Editing a nanobody against an Azospirillum transhydrogenase-like protein

The target was the NAD/NADP transhydrogenase alpha subunit-like protein from Azospirillum, possibly a single domain of it: MKTFILSDDAMGRPSAVLPAPTTTFTIVLSPGQAKMAPVPTGARVVLFSASAPFWARIGETAAVPTADVLDGNGPEANPVARALEGASLIGLAAASACAVSLSFYR

The starting nanobody, numbered sequentially rather than by an antibody scheme: QVQLQESGGGLVQAGGSLRLSCAASGRTFSINIMGWFRQAPGKEREFVAAVDWGDGRTYYADSVKGRFTISRDNAKNTVFLQMNSLKPEDTAVYYCAGSRDFIFKLPGDDLDYWGKGTQVTVSS

Predicted starting complex, target first:
């Protein structure tokens, strides 16, 4: 698992890019399916990429919303990057068939 | 195949404690992770806690972290959920679950095993 730090340029200065991830999970969701993916030990950051829209919750079960969720616990639609803050699991859900790529950094 | 039996549910006052047990029987060699889910009326079944049967790593939903502790009895294919500082929002049917793979699927599939559930009711 690589550290979430920008890659250095030829002069040893931070560049505009992250290094390629070495710790990736792929989670395949059938339509309406929800899954809990494990967070690898020592991970501090997760990057998301997916083939279709999805819903996520860090540290909790996710579901595709079917009603308004106003208790502050609503899932997040299509997050890009999140700090894990000690969470051990990521909840994922999708209304359509969706493959979610999870890339982890320390 | 694999049968999961929960026990230890009941009625408790807010701030109280309960300890749930789940015993696995049958072809238990196929289970790699065991844990607990819960379902309150009108809500989806949600993850609570799990323990990896190989390396003993524990996993908690953020909503129960620090209040609930999952443990296992290595000799008896049994997992325990110690529930402390219980709140009315912890009221639910608690299901024991076991899986061959590391990812719990909701709803379950052929690789997941579920108990019948035990009721936990927390009064204010």
């Amino acid at each position: 698992m690589k550290t979430f730090i920008l890659s250095d340029d030829a002069m040893g200065r931070p560049s505009a890019v992250l290094p390629a991830p070495t710790t990736t999970f792929t989670i395949v969701l059938s339509p309406g399916q929800a899954k809990m993916a494990p967070v690898p030990t020592g991970a501090r950051v997760v990057l998301f990429s997916a083939s279709a829209p999805f819903w996520a919750r860090i540290g909790e079960t996710a579901a595709v919303p079917t009603a308004d969720v106003l208790d502050g616990n609503g899932p997040e639609a299509n997050p890009v990057a999140r700090a894990l803050e000690g969470a051990s699991l990521i909840g994922l859900a999708a209304a359509s068939a969706c493959a979610v790529s999870l890339s982890f950094y320390r | 195949q694999v049968q999961l039996q929960e026990s230890g549910g009941g009625l408790v006052q807010a701030g109280g404690s309960l300890r749930l047990s789940c015993a696995a029987s049958g072809r238990t060699f196929s289970i790699n992770i065991m844990g607990w889910f819960r379902q309150a009326p009108g809500k989806e079944r949600e993850f609570v806690a799990a323990v990896d049967w190989g390396d003993g790593r524990t996993y908690y939903a953020d909503s129960v972290k620090g209040r609930f502790t999952i443990s296992r009895d290595n000799a008896k294919n049994t997992v325990f959920l110690q529930m402390n500082s219980l709140k009315p929002e912890d009221t639910a049917v608690y299901y024991c679950a076991g899986s061959r793979d590391f990812i719990f699927k909701l709803p379950g599939d052929d690789l997941d095993y579920w108990g019948k559930g035990t009721q936990v009711t927390v009064s204010s």

All structures and outcomes here were computed, and none was tested in the lab.

1. Y59T, K105Y and L106F, made on the starting design as template, were predicted to reduce affinity sharply. In the template, binder Tyr59 in CDR2 lay against target Ser88 and Leu89. In CDR3, Lys105 rested on target Lys35, and Leu106 touched Ala34 and formed a backbone hydrogen bond with it. The mutant could not be placed reliably, so no single edit could be blamed.

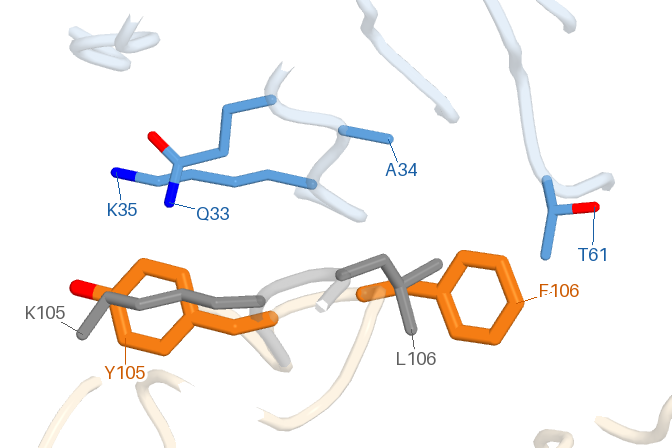
L106F and K105Y near target Gln33, Ala34, Lys35 and Thr61, with old side chains gray, new ones orange and target residues blue. Only one of the repeated predictions is pictured each time, with dashes for its possible hydrogen bonds; the description keeps to bonds found in a majority of the models.

2. With Y59R, I103D and L106T, predicted affinity fell steeply. Binder Ile103 in CDR3 had leaned on target Lys35. An aspartate might pair with a lysine, but it gives up nonpolar surface and is costly to bury. No trustworthy complex emerged to show which edit mattered.

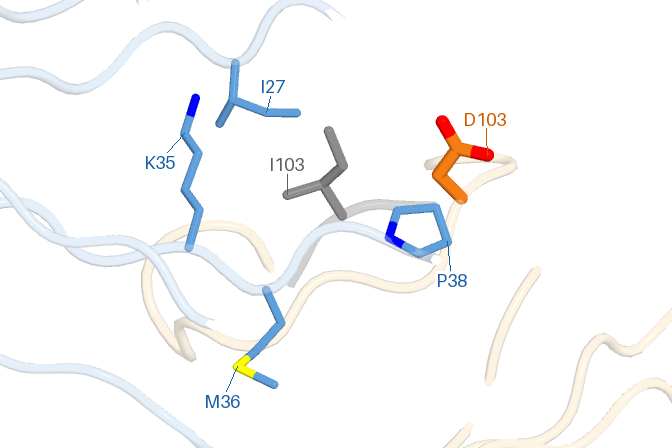
I103D overlaid on the template's pose, with target Ile27, Lys35, Met36 and Pro38.

3. The mutant carrying F102L and L106T was predicted to bind more tightly, and it became the template. Binder Thr106 kept the leucine's contacts with target Ala34, including the backbone hydrogen bond. Leu102 in CDR3 only grazed target Met36 and Pro38, whereas the phenylalanine had sat against Pro38. Binder Arg57 also lost its packing with target Thr41, so the contacts did not explain the gain.

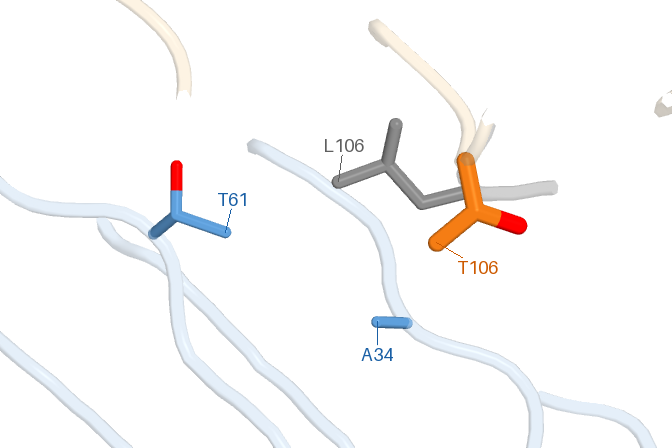
L106T beside target Ala34 and Thr61.

4. S99G, K105L and G108N, all in CDR3, were expected to enhance affinity and were carried forward. None of the new residues held a steady contact. Binder position 105 let go of target Lys35, and the backbone hydrogen bonds from binder Phe104 to Met36 and Thr106 to Ala34 disappeared. Removing a positive charge beside Lys35 may have helped, as may a change in loop shape, but the edits were not tried separately.

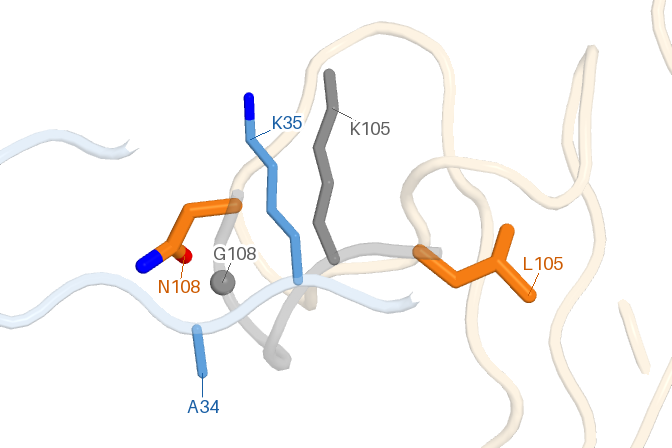
K105L and G108N with target Ala34 and Lys35.

5. G99T, I103G and F104L brought a large drop in predicted affinity. In the template, binder Ile103 lay on target Ile27 and Pro38, and Phe104 on Lys35. Glycine offered no side chain to cover that nonpolar patch, Leu104 only brushed Met36 and Pro38, and Thr99 stayed clear of the target. New contacts from binder Asp62 and Pro107 did not compensate.

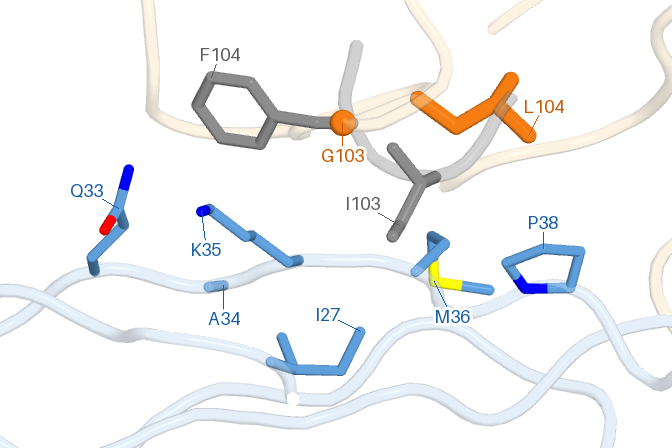
I103G and F104L with target Ile27, Gln33 to Met36, and Pro38.

6. After R57I, L102I and F104L, the binder was predicted to bind far more weakly. Its Ile102 kept the leucine's contact with target Pro38 and added Leu89. However, Ile57 in CDR2 lost the arginine's light touch on target Thr41, and Leu104 lost Lys35. The extra nonpolar contact was evidently not enough.

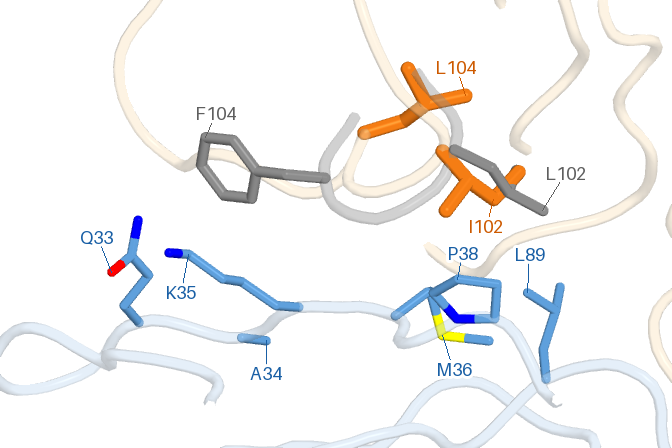
L102I and F104L with target Gln33 to Met36, Pro38 and Leu89.

7. R57S, Y59K and F104S were expected to reduce affinity greatly. The template's Arg57 had skimmed target Thr41, Tyr59 had covered Pro38 and Ser88, and Phe104 had met Lys35. Two aromatic rings went at once, and the mutant had no dependable binding mode from which to read a cause.

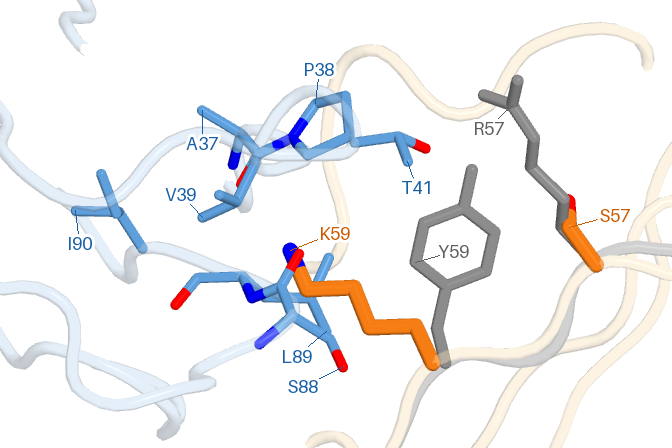
Y59K and R57S overlaid on the template's pose, with target Ala37 to Val39, Thr41, and Ser88 to Ile90.

8. L102Y with T106F sent predicted affinity far down. Binder Leu102 had rested on target Pro38, and Thr106 had only just reached Ala34. The larger rings may have been hard to accommodate, although without a credible complex that remained a guess.

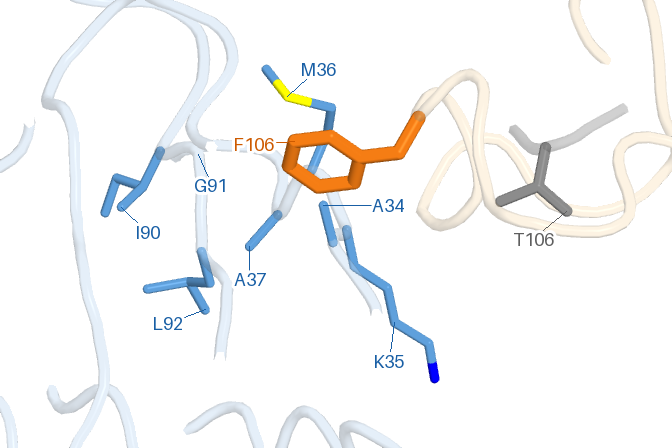
T106F overlaid on the template's pose, with target Ala34 to Ala37 and Ile90 to Leu92.

9. I103R and F104V left predicted affinity about the same, and the template stayed. Binder position 103 lost target Ile27 and Pro38, position 104 lost Lys35, and neither found a new partner. The contacts did not explain this tolerance, but it suggested that neither original side chain was indispensable.

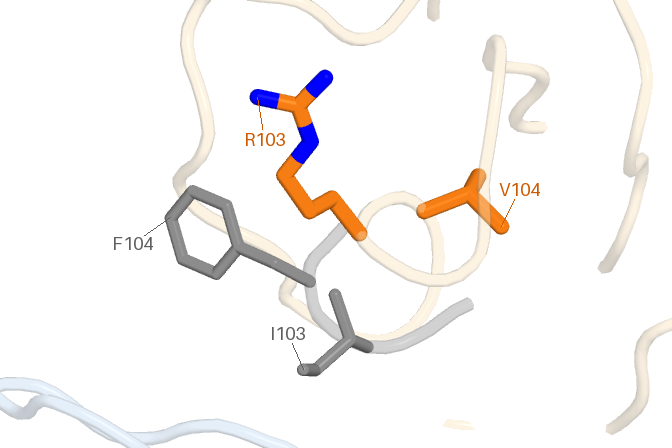
I103R and F104V with the old binder overlaid on the new pose and no target residue near enough to draw.

10. I103L alone was expected to make little difference to affinity and was not kept. The binder's leucine still met target Ile27 and exchanged Pro38 for Ala37, while Thr106 settled against Ala34. This patch seemed to accept either branching pattern in a nonpolar side chain of that size.

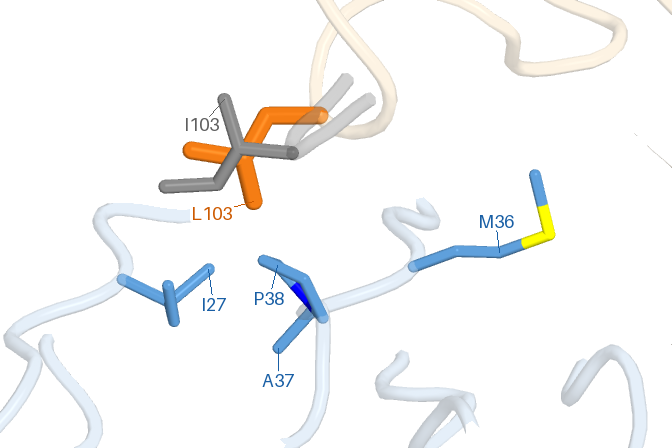
I103L among target Ile27, Met36, Ala37 and Pro38.

11. Y59Q, L102M and F104D were predicted to bind much more weakly than the template. The nanobody shifted on the target. Its Gln59 left Pro38 for target Gly59 and Ala87 and hydrogen-bonded to the Ser88 backbone. Met102 moved from Pro38 to Ile27 and Lys35, while Asp104 stayed on Lys35 and bonded to Gln33. Binder Asp62 lost its backbone bond to target Gly59 and came near the similarly charged Glu60, which may have offset the new bonds.

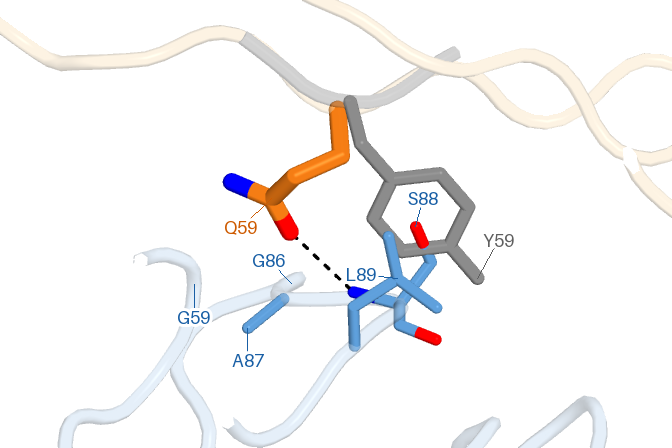
Y59Q with the old binder overlaid on the new pose, near target Gly59 and Gly86 to Leu89.

12. With Y59T as the only edit, predicted affinity fell drastically. No reliable complex remained once the binder's tyrosine was gone from target Pro38 and Ser88. Aromatic rings pack well against proline, and threonine was probably too short to do the same. This edit could by itself have accounted for mutant 1, although the template differed.

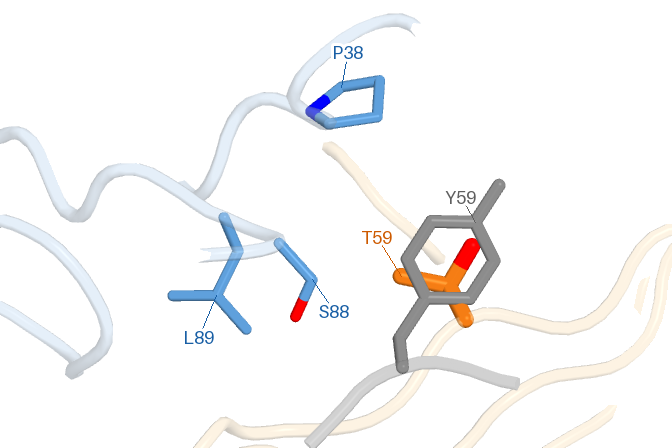
Y59T beside target Pro38, Ser88 and Leu89.

13. Y59W was expected to reduce affinity by a wide margin. The binder's tryptophan made only glancing contact with target Pro38 and Ser88. Binder Ile103 also lost Ile27, though Phe104 gained Met36. Being aromatic was therefore not sufficient, and the site seemed to need tyrosine's particular size and shape.

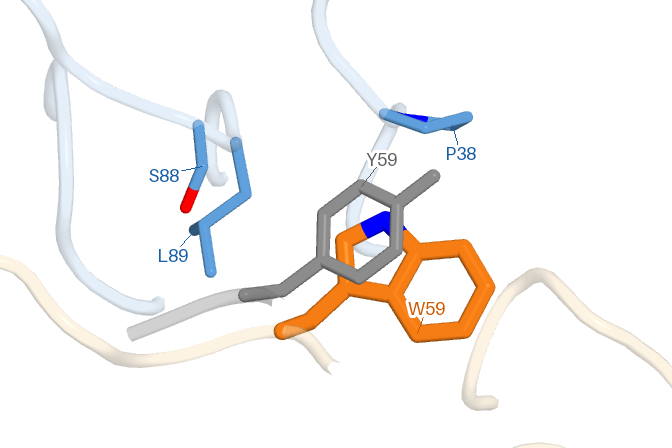
Y59W beside target Pro38, Ser88 and Leu89.

14. The F104I mutant was predicted to bind more weakly. Binder Ile104 touched target Lys35 as the phenylalanine had, and Asp62 gained Ala87, but Ile103 came off Ile27. A bulky side chain branching next to the backbone may have pulled its neighbour out of place.

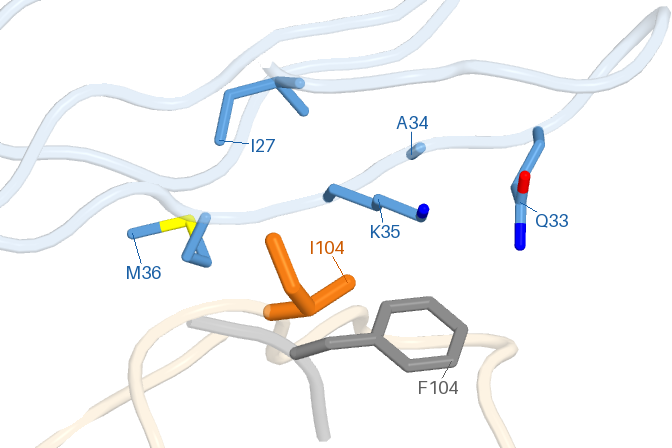
F104I with target Ile27 and Gln33 to Met36.

15. Predicted affinity rose with F104S, and this mutant became the template. The serine gave up target Lys35 and had no lasting contact of its own, but binder Pro107 now nestled against target Ala34, Met36 and Thr61. A small polar residue may have let CDR3 seat differently. The result also pointed to R57S or Y59K as the likelier problem in mutant 7.

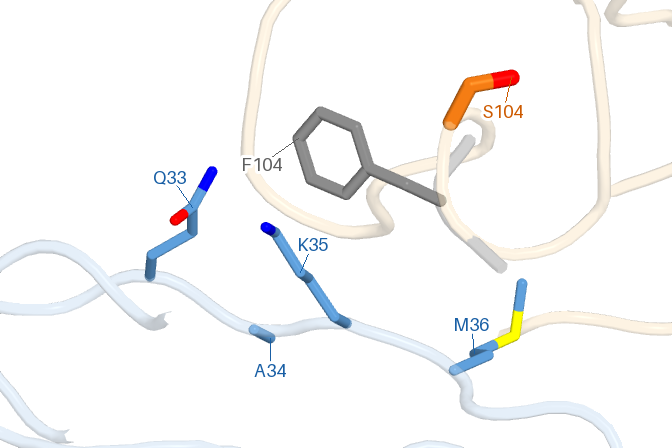
F104S with target Gln33 to Met36.

16. L102A and P107N were expected to reduce affinity severely. Binder Ala102 no longer reached target Met36 and Pro38, and Asn107 traded the proline's contacts with Ala34, Met36 and Thr61 for Lys35. Binder Ile103 lost Ile27 and Lys35, and Asn108 lost its hydrogen bond to the Gly32 backbone. Less nonpolar bulk and the missing proline rigidity may both have loosened the loop.

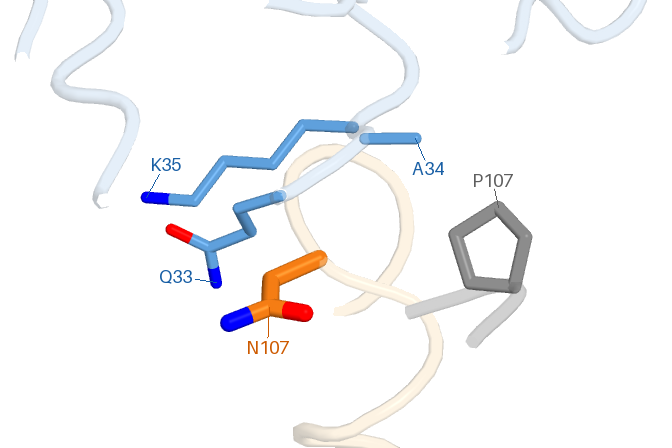
P107N with the old binder overlaid on the new pose, near target Gln33, Ala34 and Lys35.

17. With Y59L and N108L, predicted affinity fell a long way. Binder Leu59 still met target Pro38 and Ser88. In the template, Asn108 had lain against target Gln33 and Ala34 and hydrogen-bonded to the backbone of Gly32 and Ala34. Leucine, which has no amide in its side chain, kept none of this. Binder Pro107 also left Met36 and Thr61, and Asp109 lost its bond to Gln33. Either edit could have contributed.

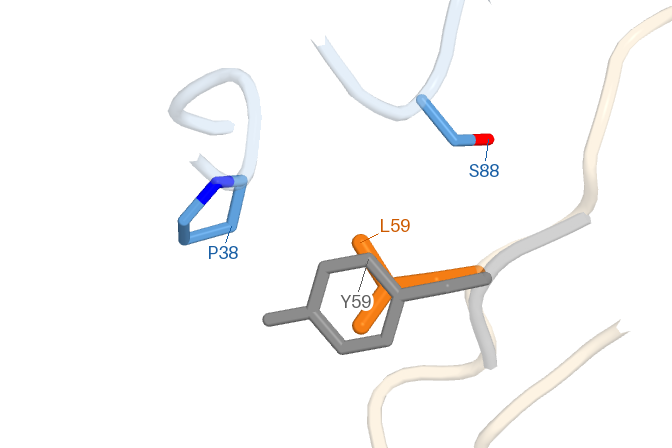
Y59L against target Pro38 and Ser88.

18. Y59R, N108T and D109P gave a mutant predicted to bind more weakly. Binder Arg59 kept target Pro38 and Ser88 and added hydrogen bonds to the backbone of Val39 and Ser88, though Tyr60 lost its own bond to Ser88. Thr108 merely grazed target Gln33, Pro109 dropped the aspartate's bond to it, and Pro107 lost Met36 and Thr61. The CDR3 losses probably outweighed anything the arginine added.

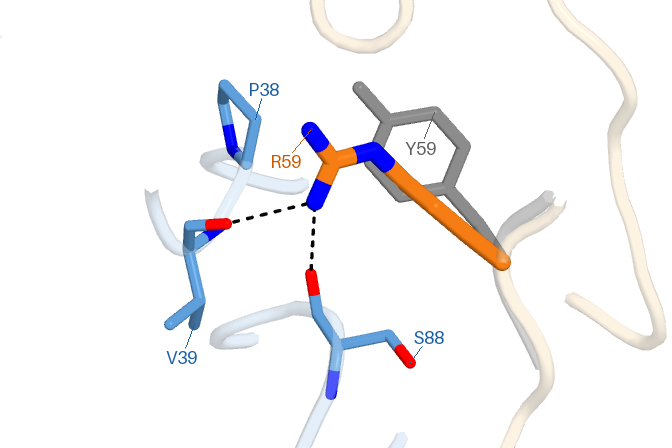
Y59R with target Pro38, Val39 and Ser88.

19. R57K, I103A and T106L were expected to reduce affinity. Binder Lys57 preserved the arginine's hydrogen bond to the target Val39 backbone. Ala103 exchanged packing on Ile27 and Lys35 for a backbone bond with Met36, and Leu106 pressed on Lys35, which the threonine had only brushed. Binder Asn108 and Asp109 both lost Gln33, suggesting that the loop had again been disturbed.

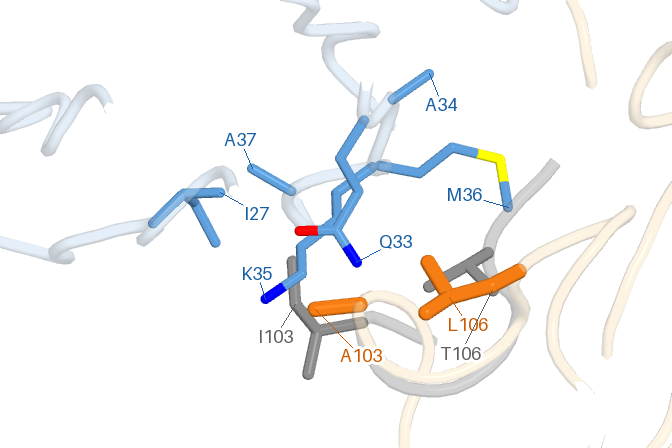
I103A and T106L with target Ile27 and Gln33 to Ala37.

The best design overall was mutant 15, carrying S99G, F102L, F104S, K105L, L106T and G108N. It had a confidently modelled interface and was predicted to bind far more tightly than the starting nanobody: QVQLQESGGGLVQAGGSLRLSCAASGRTFSINIMGWFRQAPGKEREFVAAVDWGDGRTYYADSVKGRFTISRDNAKNTVFLQMNSLKPEDTAVYYCAGGRDLISLTPNDDLDYWGKGTQVTVSS

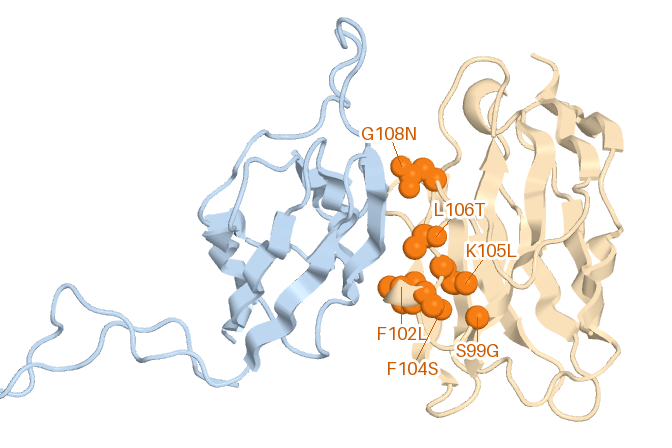
The final complex, with the target pale blue, the binder pale orange and the side chains that differ from the start as orange spheres.

Against this target, the predictions favored keeping tyrosine at binder position 59, over target Pro38 and Ser88. Threonine and tryptophan were each very costly alone, and no combination that replaced the tyrosine improved on its template. Nearby, Arg57 hydrogen-bonded to the target Val39 backbone.

The binder's framework carried much of the interface, although it was never edited. Phe37 and Phe47 covered target Met36, with Phe47 also on Leu89. Tyr60, Asp62, Ser63 and Lys65 formed hydrogen bonds with target Ser88, Gly59, Glu60 and Gly86.

In CDR3, the predictions favored medium-sized nonpolar side chains at 102 and 103, facing target Met36, Pro38 and Ile27, with 103 the more forgiving. They also favored a small serine at 104, proline at 107 against target Ala34, Met36 and Thr61, and polar Asn108 and Asp109 to bond with the Gly32 to Ala34 stretch. Isoleucine at 104 was best avoided. On the weaker evidence of combined edits, so were glycine or alanine at 102 or 103, phenylalanine at 106, and replacements at 107 to 109.